# Nanobody substitutions against a Mucilaginibacter LytTr domain protein

A strand histidine, ringed by hydrogen-bonding side chains from the starting nanobody (VHH), marked the binding site on this target, a LytTr DNA-binding domain-containing protein from Mucilaginibacter. Nothing was measured: all structures and outcomes were computed.

Target sequence: MKQLLNFGTDFSLGAEPDNKKIRLVIYKKDLELVCRKTTLMEIKRFLDSTEEKLFKGRLQLLKDHDHILIKAKNEVAGITTRQALYNYLASVS

Starting nanobody: EVQLQASGGGLVQPGGSLRLSCAASGITVSTVVMSWYRQAPGKQREVVATIQPDGNTTYQDSVEGRFTISRDMAKNTVYLQMNSLKPEDTAVYFCNAIRIRGPYKRYWGQGTQVTVSS

Structure prediction before any mutation:
């Protein structure tokens, strides 16, 4: 059973295998709102870097005061930490 | 008006314990993301523990197993239990609240000094 990263809000983050990549999905009230194809390597590189933002589309990851903000369509869907996001992605791959 | 009042800091020997408290008013701690941050001299402020509205907790690697974030809904208060304290834990500790439903907004409390010294 695929597990979601919940934020204690109406939003959650899912990650699905997609060939040699992963498909990140933001759900709002169990409905897919936005998605983004990426790799674990791309996300890891971002988390280990000084870059403040990853992705330019409707699903974005942003650093804010040592937290990682998850944005969907200009809304903050949730907040997590580098460690929590990394652990979630490792657990679903 | 949102106010976060952090307390419980002090001087403690290595291996000792302290419990920090963050009393909140103007928000309900179960509806926001609550965190403890710390800032050592000359360093950037870093998050050490976070508790989500649903109660899920996360910790910085260096404090996991030693620090515990918790909350008391009746007192609208968040705690940081710090055990097995080390000199590298010396910092000003800050309580932080993040409202993400509606407009995103971050609130900071005043810092409380924790000093771990032999």
């Amino acid at each position: 059973m695929k597990q979601l990263l919940n934020f204690g809000t109406d939003f959650s983050l899912g990650a699905e295998p997609d060939n040699k990549k992963i498909r990140l999905v933001i759900y709002k009230k169990d409905l897919e709102l936005v998605c983004r194809k990426t790799t674990l390597m791309e996300i890891k590189r971002f988390l280990d870097s000084t870059e403040e933002k990853l992705f330019k589309g409707r699903l974005q990851l942003l650093k804010d005061h040592d937290h990682i903000l998850i944005k969907a369509k200009n809304e903050v869907a949730g907040i997590t930490t580098r460690q929590a996001l990394y652990n979630y992605l490792a657990s679903v791959s | 008006e949102v106010q976060l009042q952090a307390s419980g800091g002090g001087l403690v020997q290595p291996g000792g314990s302290l419990r920090l408290s963050c009393a909140a008013s103007g928000i309900t701690v179960s509806t926001v993301v609550m965190s403890w941050y710390r800032q050592a001299p000359g360093k950037q402020r870093e998050v050490v523990a976070t508790i989500q509205p649903d109660g899920n907790t996360t910790y910085q690697d260096s404090v996991e197993g030693r620090f515990t974030i918790s909350r008391d809904m009746a007192k609208n208060t968040v705690y940081l239990q710090m055990n097995s304290l080390k000199p590298e834990d010396t910092a000003v500790y800050f309580c932080n609240a993040i409202r993400i439903r509606g407009p995103y907004k971050r609130y900071w409390g005043q810092g409380t000094q924790v000093t771990v010294s032999s």

Numbering runs sequentially along each chain, not by an antibody scheme. The histidine, target His67, bonded to binder Ser35, Tyr37 and Thr50. The binder's CDR2 reached target Gly8, while CDR3 covered target Asp64 and the hydrophobic strand residues Leu69, Val76 and Ile79. Each round altered the current lead, the best design up to that point.

## Round 1: Ile98Pro

With Ile98Pro, the binder was predicted to bind far less readily. This CDR3 isoleucine had packed against target Ile79, and the variant could not be placed reliably. Proline restricts the backbone and lacks an amide hydrogen, so it may have distorted the base of the loop.

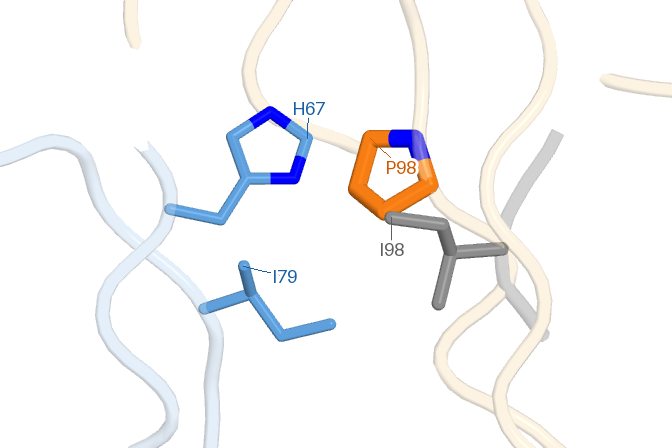
Ile98Pro beside target His67 and Ile79, with the old side chain gray, the new one orange and target residues blue. Each close-up shows one of several predicted models, with close polar atoms joined by dashes; the text counts only contacts that most of the models share.

## Round 2: Ile98Tyr and Arg106His

For Ile98Tyr with Arg106His, predicted binding got worse. In CDR3, Tyr98 kept the contact with target Ile79, added Leu69 and hydrogen-bonded to Asp64. His106 still met target Asp64 and His65, but lacked arginine's salt bridge and backbone bond to Asp64. Either substitution could have been responsible.

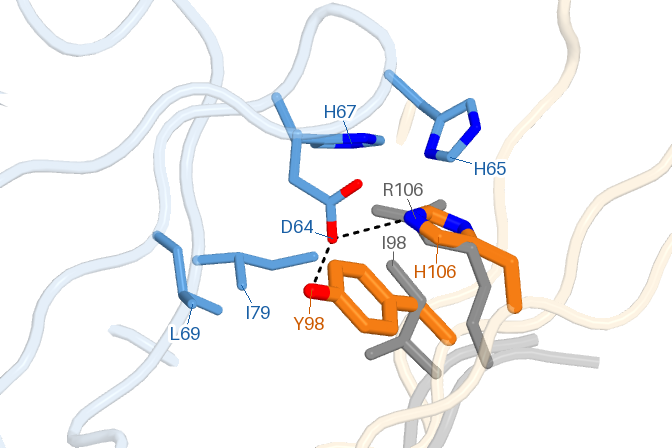
Ile98Tyr and Arg106His with target Asp64, His65, His67, Leu69 and Ile79.

## Round 3: Pro53Thr

Computed affinity after Pro53Thr stood above that of the current lead. The CDR2 proline had only rested against target Gly8, whereas threonine hydrogen-bonded to its backbone. Glycine leaves its backbone accessible, and this bond probably outweighed the loss of binder Ile98's contact with target Ile79. Thr53 was carried forward.

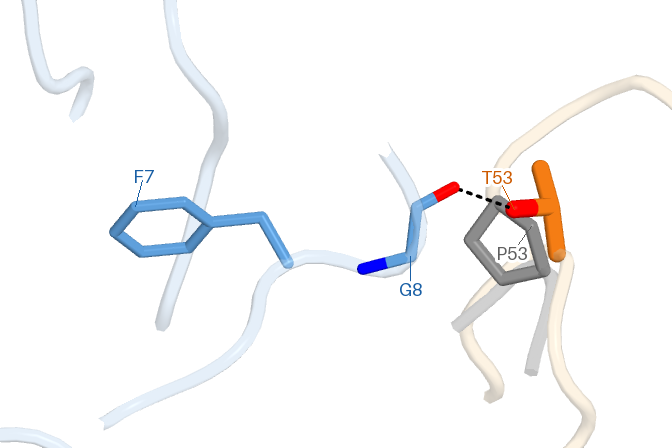
Pro53Thr beside target Phe7 and Gly8.

## Round 4: Tyr59Ser

In the presence of Tyr59Ser, modelled binding appeared essentially unaffected. The CDR2 tyrosine had only grazed target Gln83, and serine found no lasting partner, suggesting a peripheral position. Binder Ile98 regained target Ile79, but the lead was unchanged.

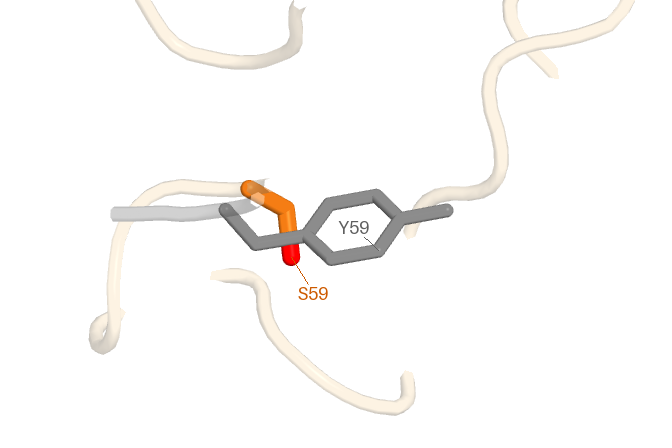
Tyr59Ser, with no target residue near enough to draw.

## Round 5: Ile100Tyr and Tyr104Trp

Carrying Ile100Tyr and Tyr104Trp, the binder was expected to bind less readily. In CDR3, Tyr100 kept isoleucine's contacts with target Val76 and Ile79 and added Thr9. Trp104 still lay against target Asp64 and Leu69, but lost tyrosine's hydrogen bond to Asp64 and its packing on Val76 and Ile79. The missing hydroxyl or the combined bulk may have hurt.

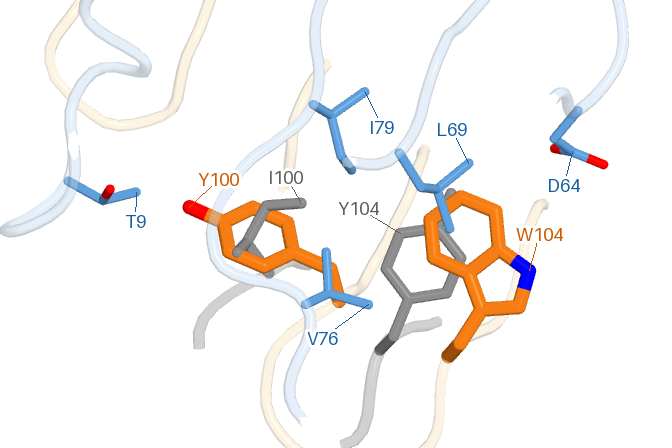
Ile100Tyr and Tyr104Trp with target Thr9, Asp64, Leu69, Val76 and Ile79.

## Round 6: Arg101Gly

When it came to Arg101Gly, predicted binding got much worse. This CDR3 arginine had no persistent partner in the lead, while glycine made a backbone-to-backbone hydrogen bond with target Val76. Nearby, binder Ile100 traded target Ile79 for Thr9. The contacts did not explain so large a drop, though glycine may have loosened the loop.

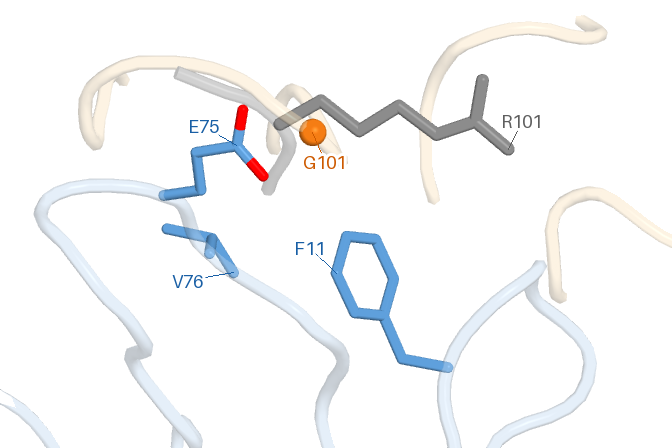
Arg101Gly near target Phe11, Glu75 and Val76, with the old binder laid onto the new pose.

## Round 7: Thr50Val and Tyr104Arg

Modelled affinity after Thr50Val and Tyr104Arg fell far below the current lead's. No dependable pose emerged. Valine removed the CDR2 hydroxyl that had bonded to target His67, and arginine replaced a ring seated on target Leu69, Val76 and Ile79 with a charged chain. Either change might have sufficed.

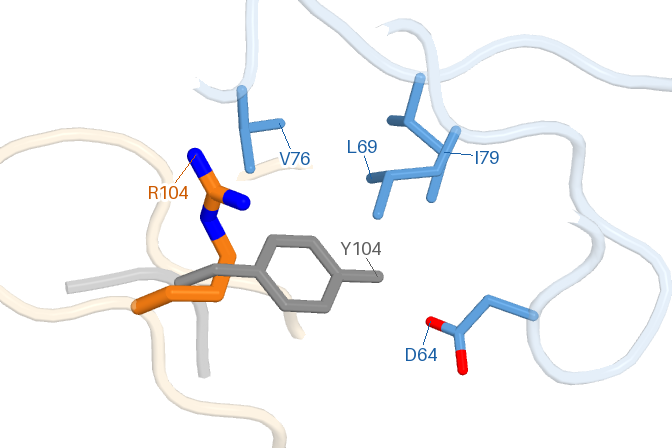
Tyr104Arg near target Asp64, Leu69, Val76 and Ile79, with the variant laid onto the earlier design's pose.

## Round 8: Asp54Asn and Arg106Phe

With Asp54Asn and Arg106Phe present, computed binding appeared enhanced. In CDR2, Asn54 packed against target Gly8 as aspartate had, without the charge. Phe106 gave up arginine's salt bridge to target Asp64 and hydrogen bonds to Asp64 and His67, instead lying against Asp64, His65 and Ile79. Binder framework residues Tyr37 and Val47 gained contacts with target Asp66 and Thr81, respectively.

Burying a ring may have been worth more than an exposed salt bridge, although neither substitution was tested alone. Both entered the lead.

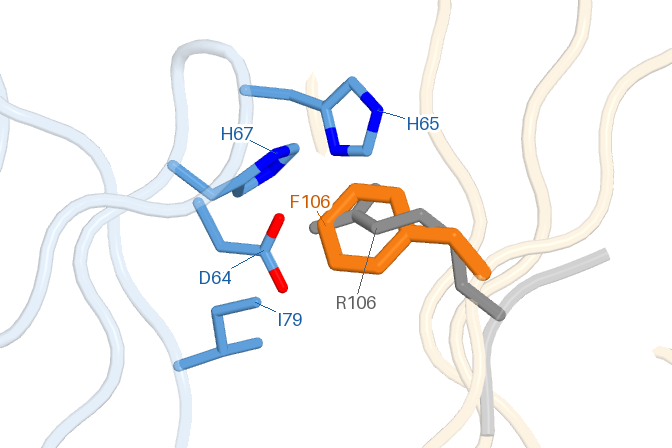
Arg106Phe with target Asp64, His65, His67 and Ile79.

## Round 9: Ile100Ser and Phe106Arg

Given Ile100Ser and Phe106Arg, the binder was predicted to bind far less readily. Its position on the target became uncertain. Both outgoing side chains had covered target Ile79, and Ile100 had also covered Val76. Earlier leads had docked with Arg106, which cast suspicion on the small, polar serine or on the combination.

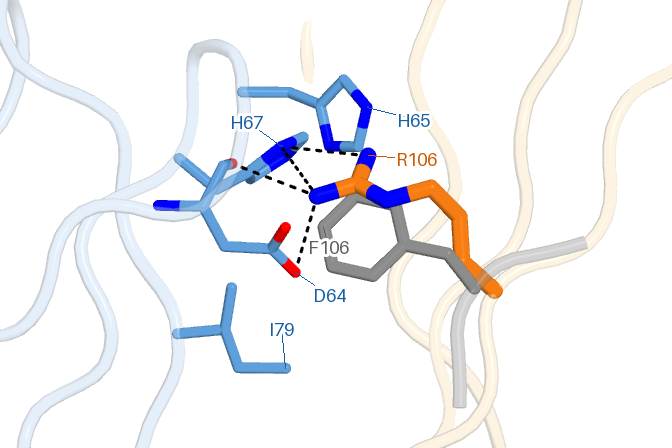
Phe106Arg with target Asp64, His65, His67 and Ile79.

## Round 10: Tyr104Glu

For Tyr104Glu, modelled binding got much worse. Tyrosine had bonded to target Asp64 and packed against Asp64, Leu69 and Val76. The binder adopted a different pose, in which glutamate formed salt bridges with target Lys53 and Lys71 and touched Leu62. A carboxylate was probably unwelcome beside an aspartate and a hydrophobic patch.

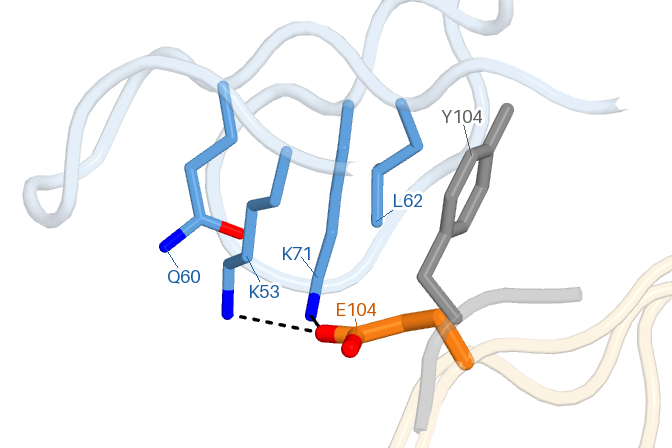
Tyr104Glu near target Lys53, Gln60, Leu62 and Lys71, with the old binder laid onto the new pose.

## Round 11: Thr58Leu and Phe106Asn

Predicted affinity after Thr58Leu and Phe106Asn stood about level with the current lead's. In CDR2, Leu58 kept threonine's contact with target Ala84 and added Thr81. Asn106 exchanged the ring's packing for a hydrogen bond to target Asp64, while binder Thr53 lost its bond to target Gly8. Gains and losses may have cancelled, and neither substitution was kept.

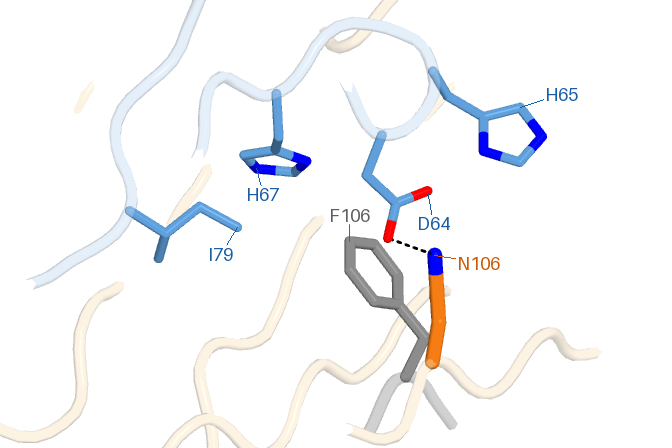
Phe106Asn with target Asp64, His65, His67 and Ile79.

## Round 12: Ser35His and Tyr104Ala

In the presence of Ser35His and Tyr104Ala, computed binding appeared greatly diminished. The binder docked differently. Ser35 in CDR1 had only brushed target His67, and histidine merely grazed Val76 and Ile79. Ala104 touched target Leu62 in place of tyrosine's partners, Asp64, Leu69 and Val76. Losing the tyrosine was a plausible cause, but crowding by histidine could not be excluded.

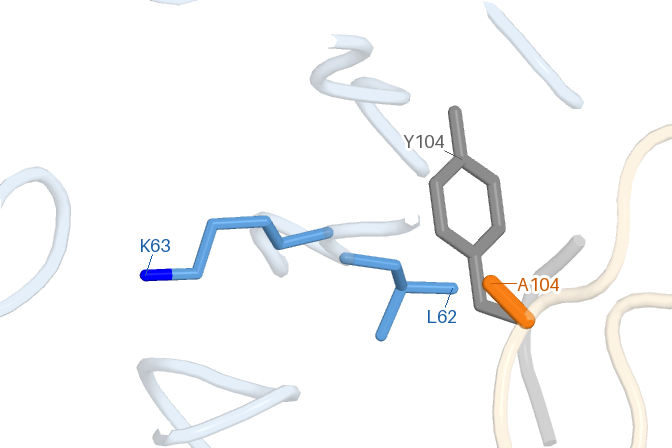
Tyr104Ala near target Leu62 and Lys63, with the old binder laid onto the new pose.

## Round 13: Thr50Tyr and Arg101Asn

With Thr50Tyr and Arg101Asn, the binder was expected to bind much less readily. In an altered pose, Tyr50 lacked threonine's bond to target His67, instead bonding to the Val76 backbone and packing on Val76 and Ile79. Asn101 bonded to target Lys71, whereas arginine had skimmed Thr9 and Asp10. Tyrosine may have been too large for the space beside His67, though its effect was not isolated.

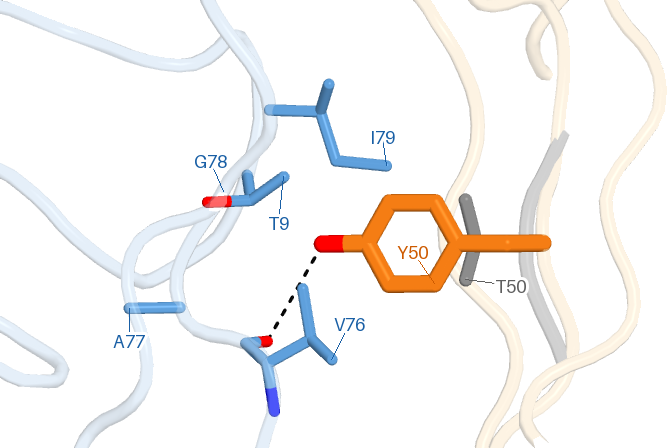
Thr50Tyr near target Thr9, Val76, Ala77, Gly78 and Ile79, with the old binder laid onto the new pose.

## Round 14: Asn54Trp

When it came to Asn54Trp, predicted binding got far worse. Asparagine had rested against target Gly8, but tryptophan held no stable contact. Binder Gln52, Thr53 and Thr58 also lost target Phe7, Gly8 and Ala84, respectively. The bulky indole apparently pried CDR2 away.

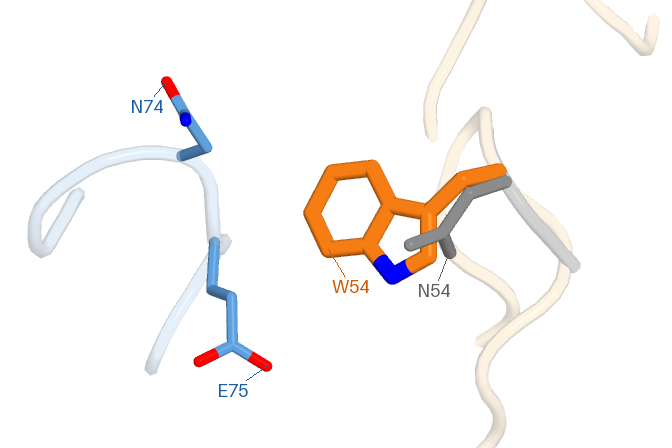
Asn54Trp near target Asn74 and Glu75, with the old binder laid onto the new pose.

## Round 15: Ile100Leu and Phe106Arg

Computed affinity after Ile100Leu and Phe106Arg stood below the current lead's. Leu100 retained target Val76 and Ile79 and added Gly78. Arg106 restored its polar bonds to target Asp64 and His67 but left Ile79, and the framework contacts gained in round 8 disappeared. Since leucine preserved the packing, arginine seemed the likelier liability.

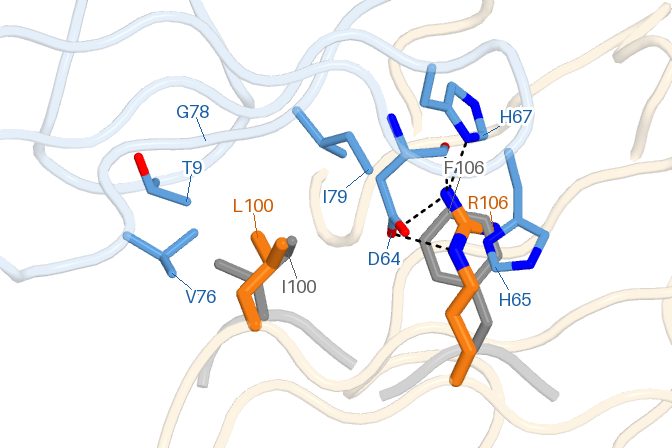
Ile100Leu and Phe106Arg with target Thr9, Asp64, His65, His67, Val76, Gly78 and Ile79.

## Round 16: Thr58Ser and Ile100Leu

With Thr58Ser and Ile100Leu present, modelled binding appeared enhanced. Threonine had packed against target Ala84, while Ser58 only grazed Thr81 and Ala84. Leu100 covered target Val76 and Ile79 just as isoleucine had. These contacts did not account for the gain, nor could it be assigned to one substitution. Both were kept.

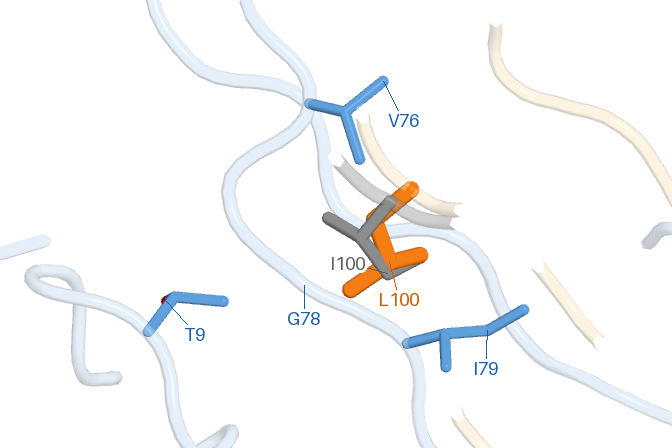
Ile100Leu with target Thr9, Val76, Gly78 and Ile79.

## The resulting design

The round 16 design was the best overall, carrying Pro53Thr, Asp54Asn, Thr58Ser, Ile100Leu and Arg106Phe. It was predicted to bind far better than the starting nanobody, with a confidently modelled interface.

Final nanobody: EVQLQASGGGLVQPGGSLRLSCAASGITVSTVVMSWYRQAPGKQREVVATIQTNGNTSYQDSVEGRFTISRDMAKNTVYLQMNSLKPEDTAVYFCNAIRLRGPYKFYWGQGTQVTVSS

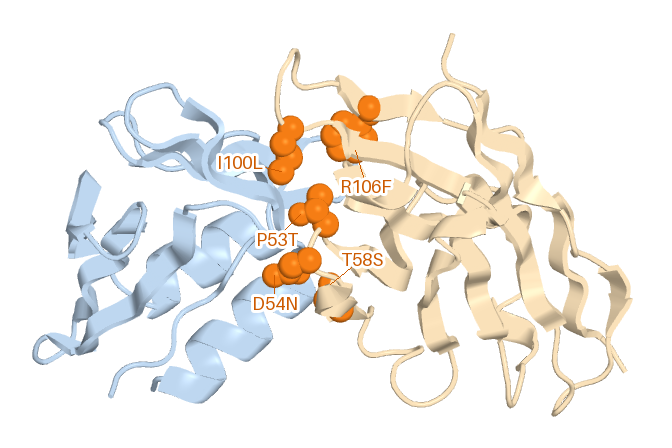
The final complex, with the target pale blue, the binder pale orange and side chains that differ from the start as orange spheres.

## What the target wanted

The predictions favored hydrophobic cover for target Leu69, Val76 and Ile79, supplied by binder Ile98, an aliphatic residue at 100, and Tyr104, whose hydroxyl also reached target Asp64. At binder position 106, phenylalanine appeared preferable to arginine, though only paired substitutions supported this, and asparagine was tolerated alongside Leu58.

Around that patch, they favored compact polar side chains: binder Thr50 for target His67, and Thr53 and Asn54 for target Gly8. Binder Tyr37, Val47 and Trp108, never varied, held the target's His65 to His67 stretch, while positions 58 and 59 seemed more forgiving.

The clearest things to avoid in the binder were proline at 98, glycine at 101, glutamate at 104 and tryptophan at 54, each predicted to be very damaging alone. Every variant that replaced Thr50, Arg101 or Tyr104 was predicted to bind worse, even when it made new hydrogen bonds or salt bridges.